Mutating a Minibinder Against an Lcl C-Terminal Domain

The target is an Lcl C-terminal domain-containing protein from Campylobacterota, and the sequence used may be only one domain of it. Its site combines a helix rich in threonine and leucine, strands bearing a tryptophan, and loops that offer tyrosines, charged groups and exposed backbone.

Target sequence: MKKKLLILATVVSLHAGEMAIDGYTGLTWQDNRDVVDNLVTYKKAYQYCQDLTLEGYSDWRVPTITELLTLVSYNKYKPAIIGGFNHVEDNFYWSSTPFKDDSTQNWGVDFRDGVSEPNGISYDRRVRCVRTTNPPKK

Starting minibinder, 66 residues: MEEKMRKLIEELKEVVDKDPEEFLKIFMKLQKLIAEDPNPSQEIKRQLKELFYKALANYRKRAAEQ

The two are predicted to dock like this:
Amino acid sequence: MKKKLLILATVVSLHAGEMAIDGYTGLTWQDNRDVVDNLVTYKKAYQYCQDLTLEGYSDWRVPTITELLTLVSYNKYKPAIIGGFNHVEDNFYWSSTPFKDDSTQNWGVDFRDGVSEPNGISYDRRVRCVRTTNPPKK
Amino acid sequence: MEEKMRKLIEELKEVVDKDPEEFLKIFMKLQKLIAEDPNPSQEIKRQLKELFYKALANYRKRAAEQ
Repeated sequence: MKKKLLILATVVSLHAGEMAIDGYTGLTWQDNRDVVDNLVTYKKAYQYCQDLTLEGYSDWRVPTITELLTLVSYNKYKPAIIGGFNHVEDNFYWSSTPFKDDSTQNWGVDFRDGVSEPNGISYDRRVRCVRTTNPPKK
Repeated sequence: MEEKMRKLIEELKEVVDKDPEEFLKIFMKLQKLIAEDPNPSQEIKRQLKELFYKALANYRKRAAEQ
């Protein structure tokens, strides 16, 4: 039990090209310059991930808040992110999860300290796109 | 102040395995109270960290099942 918490807090499993692969969650994360350079509204972040072709994949999406939170490490600060990422800023990153109390806001994470909070969808924030590493077959 | 924080800790315990958004709203409220407190209880900070990692384990397990 206790070891699972430490594993979740430490590192991604593998870095391959412009991707960080998390073998524990089965998620693969974008890790290139666009992550740190692009500050966009939520609508543009959604479109960006939908249009992204990276490392031969085109099934990228904006992470949900719970998926984005899997990257948080409270053992770190500026940025509060697990190891193995090459492109990180310590600012707010969009999730696709709307704030139920006010649909003009979406949840996200400020990686300075790993705090989750809603942000107005018209603000310019970063996005780290994600894909399911081995998506279910149809 | 500390009494309010301990009440929120108990609320987090009740929802940590349930609705993620309810957990996150309470978690956010408690984090703000800690940031405003000039001398926050180390026990409260420890419990908050443990509850967060318990929630995180649930989220990672959920993601793996997708």

The binder's second helix lies against target W107 and V115, while its third runs along target T66, L69 and T70. Target Y74 meets both helices. All structures here are computed, and every verdict on binding comes from a prediction about the interface rather than a measurement. Each mutant is compared with the parent, the best design up to that point. Residues belong to the binder unless labelled as the target's.

1. The first mutant combines E21L, K49Q and R62L. In the second helix, E21 rests against target K100 and W107, hydrogen bonding to the K100 backbone and to W107. In the third, K49 grazes target N75 and R62 has no lasting contact. The mutations are predicted to diminish binding, and the mutant cannot be placed reliably on the target. Leucine's inability to make the glutamate's hydrogen bonds is a plausible cause, although E21L is not tested alone.

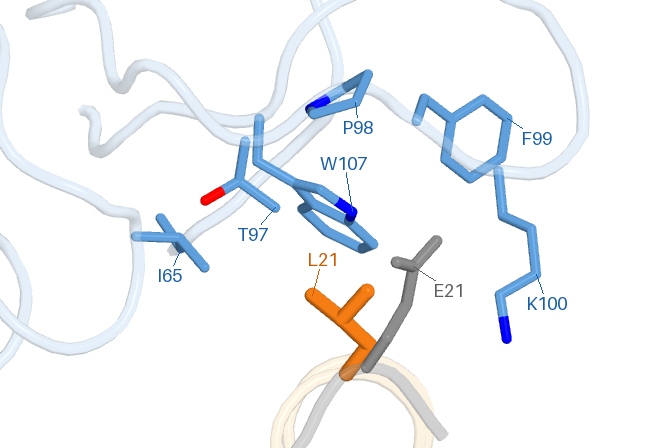
E21L near target F99, K100 and W107, with the old side chain gray, the new one orange and target residues blue. Throughout, dashed lines are the polar contacts of just the one model drawn; some don't hold up in repeat predictions, and the text doesn't count them.

2. M28L alters a second-helix methionine that lies against target W107, E117 and P118. This exchange is predicted to diminish binding. No dependable model of the complex emerges, but branched leucine may fit these strands less well than flexible methionine.

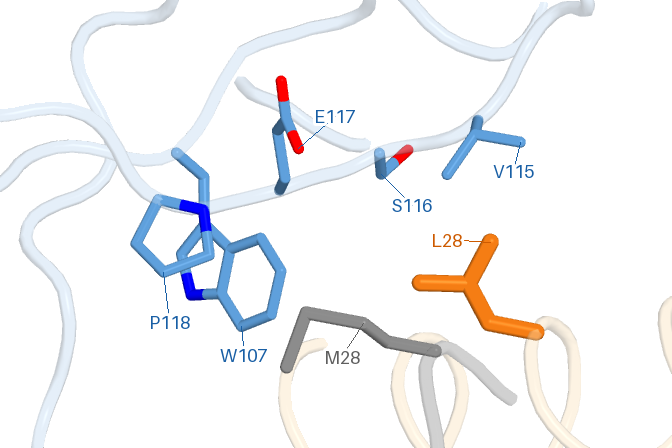
M28L beside target W107, E117 and P118.

3. Y59E replaces a third-helix tyrosine that leans on target T66 and L69. The mutation is predicted to boost binding greatly, and this mutant becomes the parent. E59 sits against target T64 and hydrogen bonds to target T64 and T66, while M28 and Q31 gain contact with target S116, and K32 with target V115. A carboxylate is a good acceptor for threonine hydroxyls, which apparently outweighs the like charge of nearby target E67.

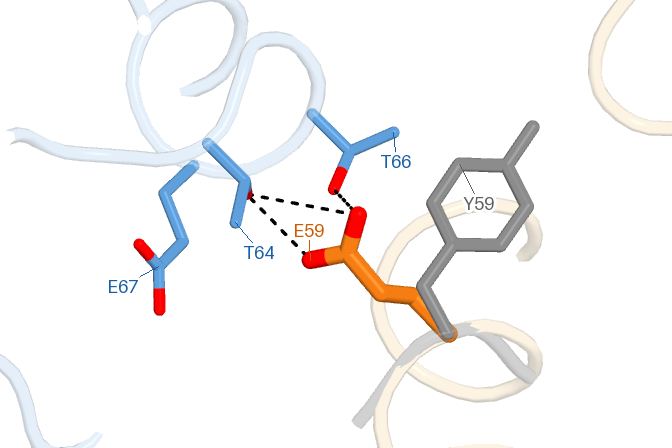
Y59E with target T64, T66 and E67, the old binder laid onto the new pose.

4. L24A shortens a second-helix leucine nestled against target I65 and W107. It is predicted to diminish binding sharply. Alanine still touches target W107 but no longer reaches target I65, and contacts with target D113, V115 and S116 disappear farther along the helix. The leucine's nonpolar bulk probably helps seat the whole helix.

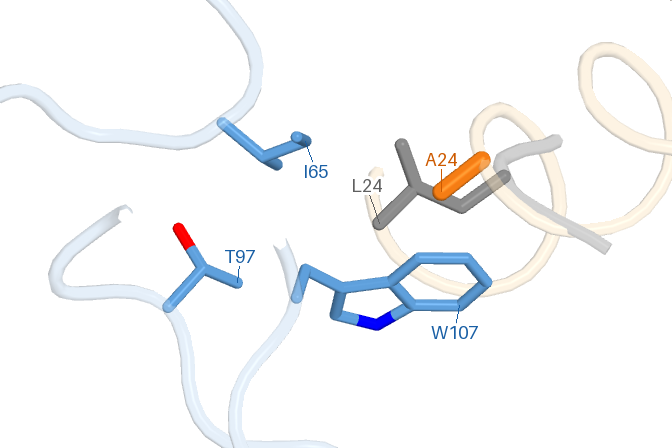
L24A beside target I65, T97 and W107.

5. R60L removes a third-helix arginine that hydrogen bonds to the backbone of target T25. The change is predicted to diminish binding. Leucine finds no stable partner, and K49 loses its bond to the backbone of target A9. A nonpolar side chain may be poorly suited to a position facing polar backbone.

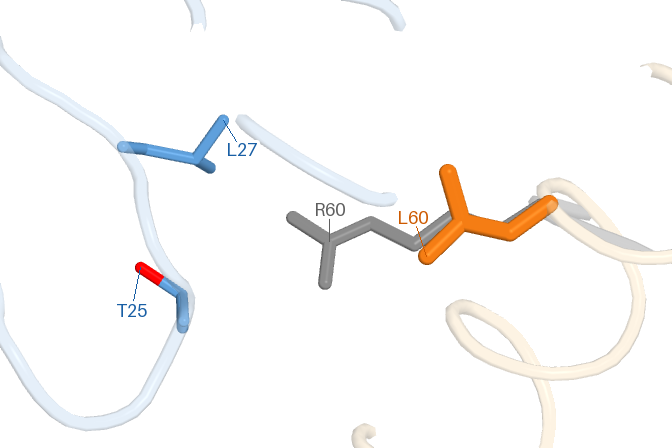
R60L near target T25 and L27.

6. K25H changes a second-helix lysine that forms a salt bridge with target D101 and lies along target W107. Predicted binding stays about the same, so the parent is retained. Histidine rests on target F99 instead. Either the salt bridge contributes little, or the new ring contact makes up for it.

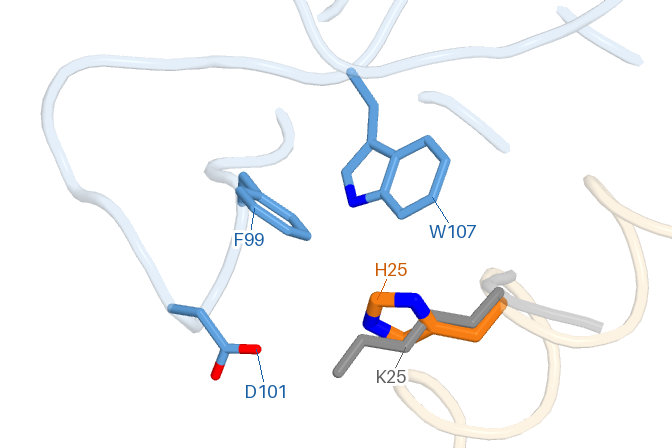
K25H among target F99, D101 and W107.

7. K32A, K45T and R60F span both interface helices. K32 touches target V115, K45 lies on target Y74 and hydrogen bonds to target N75, and R60 bonds to the target T25 backbone. Together the mutations are predicted to diminish binding severely, leaving no trustworthy arrangement to inspect. Shortening the lysines may remove useful packing, and position 60 again turns nonpolar, but these effects cannot be separated.

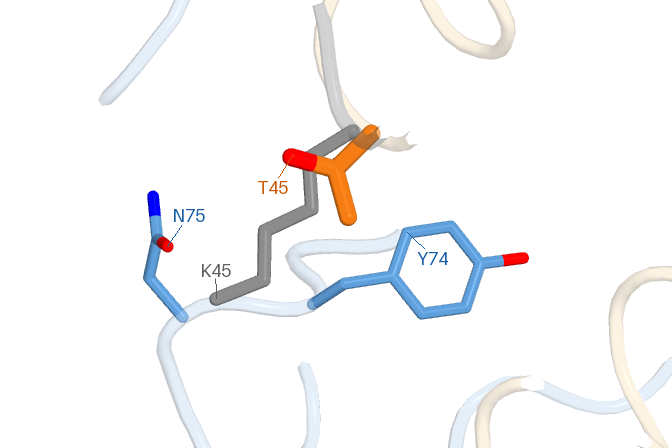
K45T with target Y74 and N75, the mutant laid onto the earlier design's pose.

8. E59N puts an amide in place of the carboxylate that hydrogen bonds to target T64 and T66, close to target E67. This single mutation is predicted to diminish binding greatly, and the binder's placement becomes uncertain. Asparagine can also hydrogen bond and avoids the charge repulsion, so the position seems to need glutamate's reach, its charge or both.

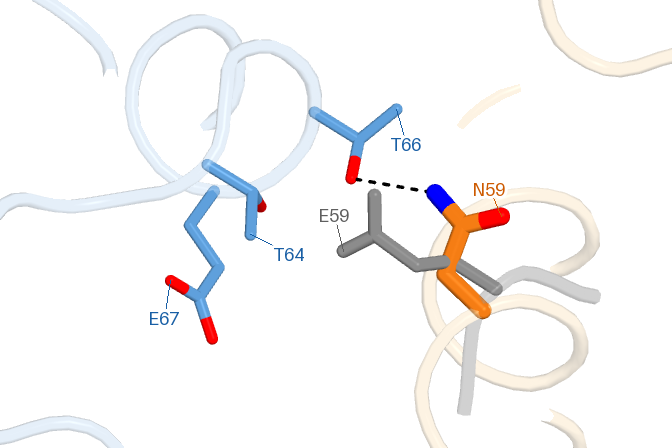
E59N beside target T64, T66 and E67.

9. K25H, M28S and Q31L all lie in the second helix. K25 meets target D101 and W107, and M28 covers target W107, S116 and E117. Q31 rests on target V115 and hydrogen bonds to target Y74, G114 and S116. Binding is predicted to be essentially unchanged, and the parent stays. H25 touches target F99, S28 contacts target W107 and bonds to the target S116 backbone, and L31 lies against target Y74 and V115. The new contacts may offset those lost, with small serine perhaps fitting at 28 where leucine does not.

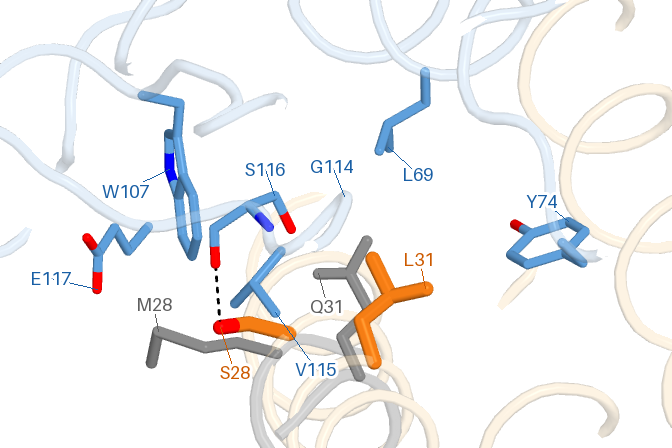
Q31L and M28S among target Y74, W107, V115 and S116.

10. K45I, Y53L and R60E alter the third helix. K45 contacts target Y74 and N75, Y53 lies across target Y24, T25 and T70, and R60 bonds to the target T25 backbone. The set leaves predicted binding about level and is not carried forward. I45 keeps the contact with target Y74, L53 touches target L6, and E60 has no regular partner. F52 trades target Y74 for target T66 and T70, possibly compensating. Set beside R60L, this suggests that polarity at 60 matters more than the hydrogen bond itself.

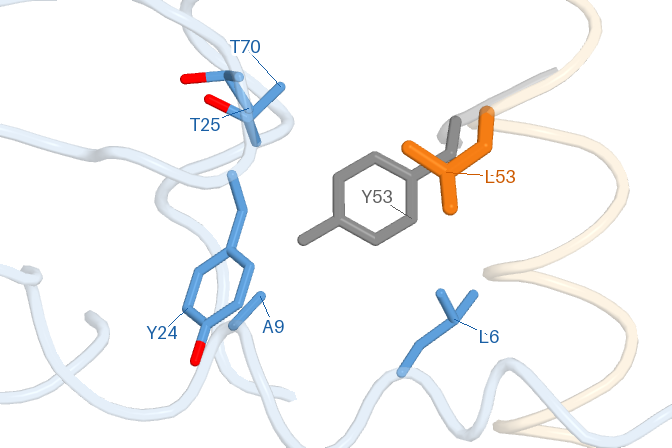
Y53L with target L6, Y24, T25 and T70.

11. K25Y, Q31R and A35N enlarge side chains along the second helix. K25 pairs with target D101, Q31 bonds to target Y74, G114 and S116, and A35 touches target D113. The combination is predicted to diminish binding strongly. Y25 rests on target W107 without a salt bridge, N35 bonds to the target D113 backbone, and R31 turns toward target V72, S73 and Y74. Both I34 and F52 lose target Y74. The long arginine may crowd that tyrosine, although the other mutations could share responsibility.

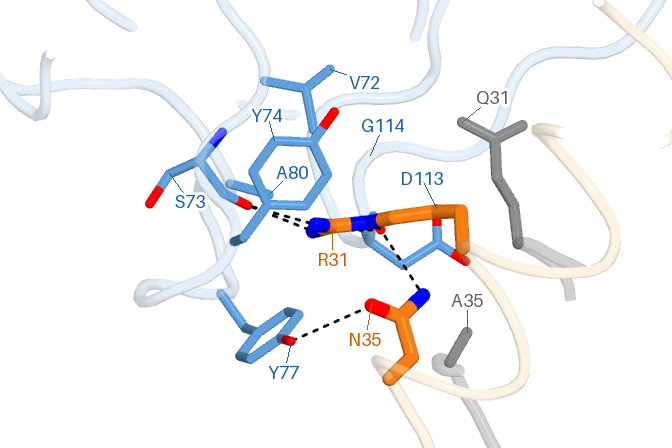
Q31R and A35N near target V72, S73, Y74 and D113.

12. L24Q is combined with Y53L and R60E. In the parent, L24 meets target I65 and W107, Y53 covers target Y24, T25 and T70, and R60 bonds to target T25. These mutations are predicted to diminish binding steeply. Q24 keeps the leucine's partners and adds a hydrogen bond to target S116, while L53 and E60 only skim the surface. Because Y53L and R60E are tolerated alongside K45I in mutant 10, suspicion falls on L24Q. Burying an amide among nonpolar groups probably costs more than its hydrogen bond returns.

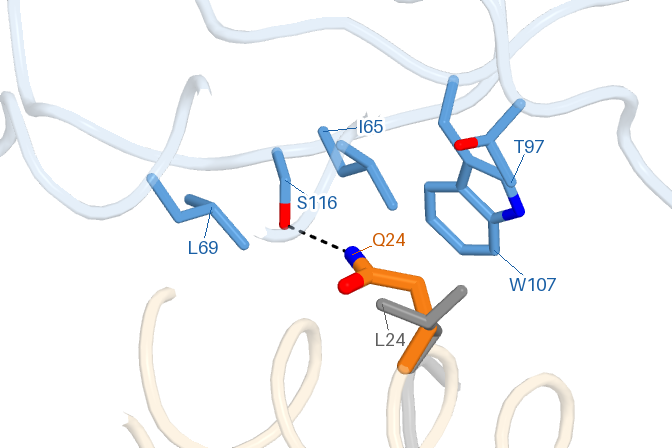
L24Q among target I65, W107 and S116.

13. F27V and E36A in the second helix accompany R46E in the third. F27 presses on target L69, whereas E36 and R46 make no consistent contact. The trio is predicted to boost binding greatly and gives the new parent. V27 still touches target L69, A36 remains free of the target, and E46 just brushes target L5. These contacts do not explain the gain, and no single mutation can be credited.

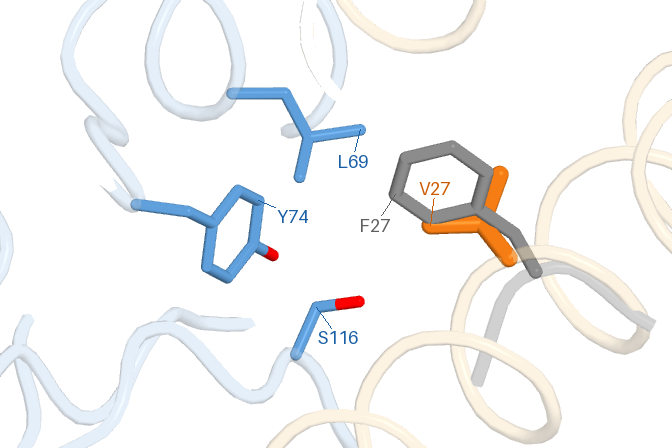
F27V near target L69, Y74 and S116.

14. Q31L, K49L and Y53V replace polar groups with hydrocarbon. Q31 bonds to target Y74, G114 and S116, K49 now bonds to the backbone of target T70 and V72, and Y53 spans target Y24, T25 and T70. The exchanges are predicted to diminish binding. L31 lies on target Y74 and V115, and both L49 and V53 touch target Y24. Since Q31L is tolerated in mutant 9, the lost lysine bonds or the smaller residue at 53 seem likelier causes, though the backgrounds differ.

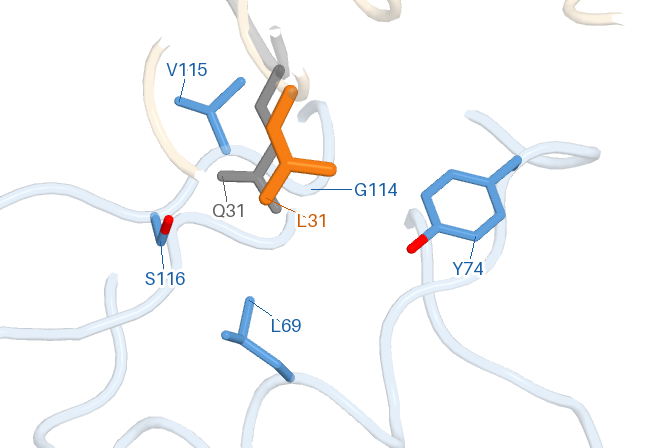
Q31L beside target Y74, G114, V115 and S116.

15. Y53L, A57E and R60Q fall on successive turns of the third helix. Y53 contacts target Y24, T25 and T70, A57 has no persistent partner, and R60 bonds to the target T25 backbone. Little change in binding is predicted, so the parent stands. L53 retains target Y24, E57 stays unengaged, and Q60 preserves the backbone bond. L56 picks up target T70, perhaps covering for the missing tyrosine.

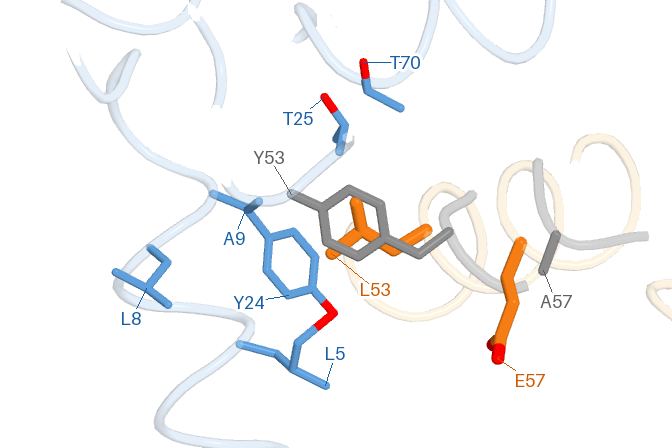
Y53L and A57E near target Y24, T25 and T70.

16. E46W places a large aromatic group where a third-helix glutamate lightly touches target L5. It is predicted neither to boost nor to diminish binding appreciably, and is not kept. The tryptophan merely grazes target L8, suggesting that this position is too peripheral for added bulk to help.

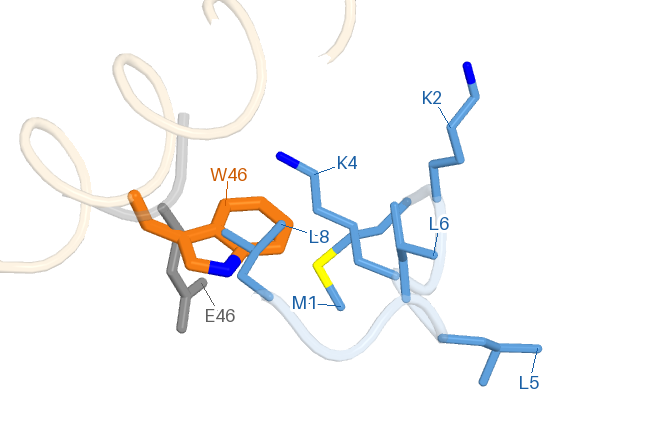
E46W beside target L5, L6 and L8.

The best design overall is mutant 13, which carries F27V, E36A, R46E and Y59E and is predicted to bind far better than the starting design.

Final sequence: MEEKMRKLIEELKEVVDKDPEEFLKIVMKLQKLIAADPNPSQEIKEQLKELFYKALANERKRAAEQ

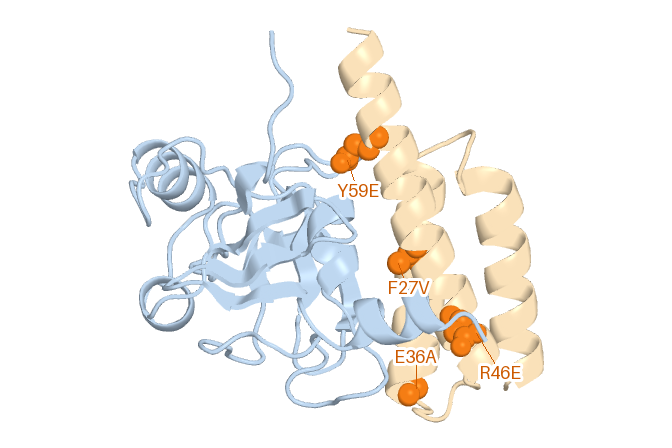
The final complex, with the target pale blue, the binder pale orange and side chains that differ from the start as orange spheres.

Against this target, the predictions most clearly favor glutamate at binder position 59, reaching target T64 and T66, and a substantial nonpolar residue such as leucine at 24, against target I65 and W107. They disfavor tyrosine or asparagine at 59, and alanine or, probably, glutamine at 24. Methionine is preferred to leucine at 28. Position 60 appears to suit polar side chains, so nonpolar ones are best avoided there.

Evidence from combined mutations is less certain. It supports keeping V27, A36 and E46 together, lysine at 49 for the backbone of target T70 and V72, and the packing of I34, K45 and L48 around target Y74. Glutamine at 31 supplies a network of hydrogen bonds, with leucine sometimes tolerated and arginine suspect. Histidine at 25, tryptophan at 46 and leucine at 53 can leave predicted binding about unchanged, so these positions offer room for variation.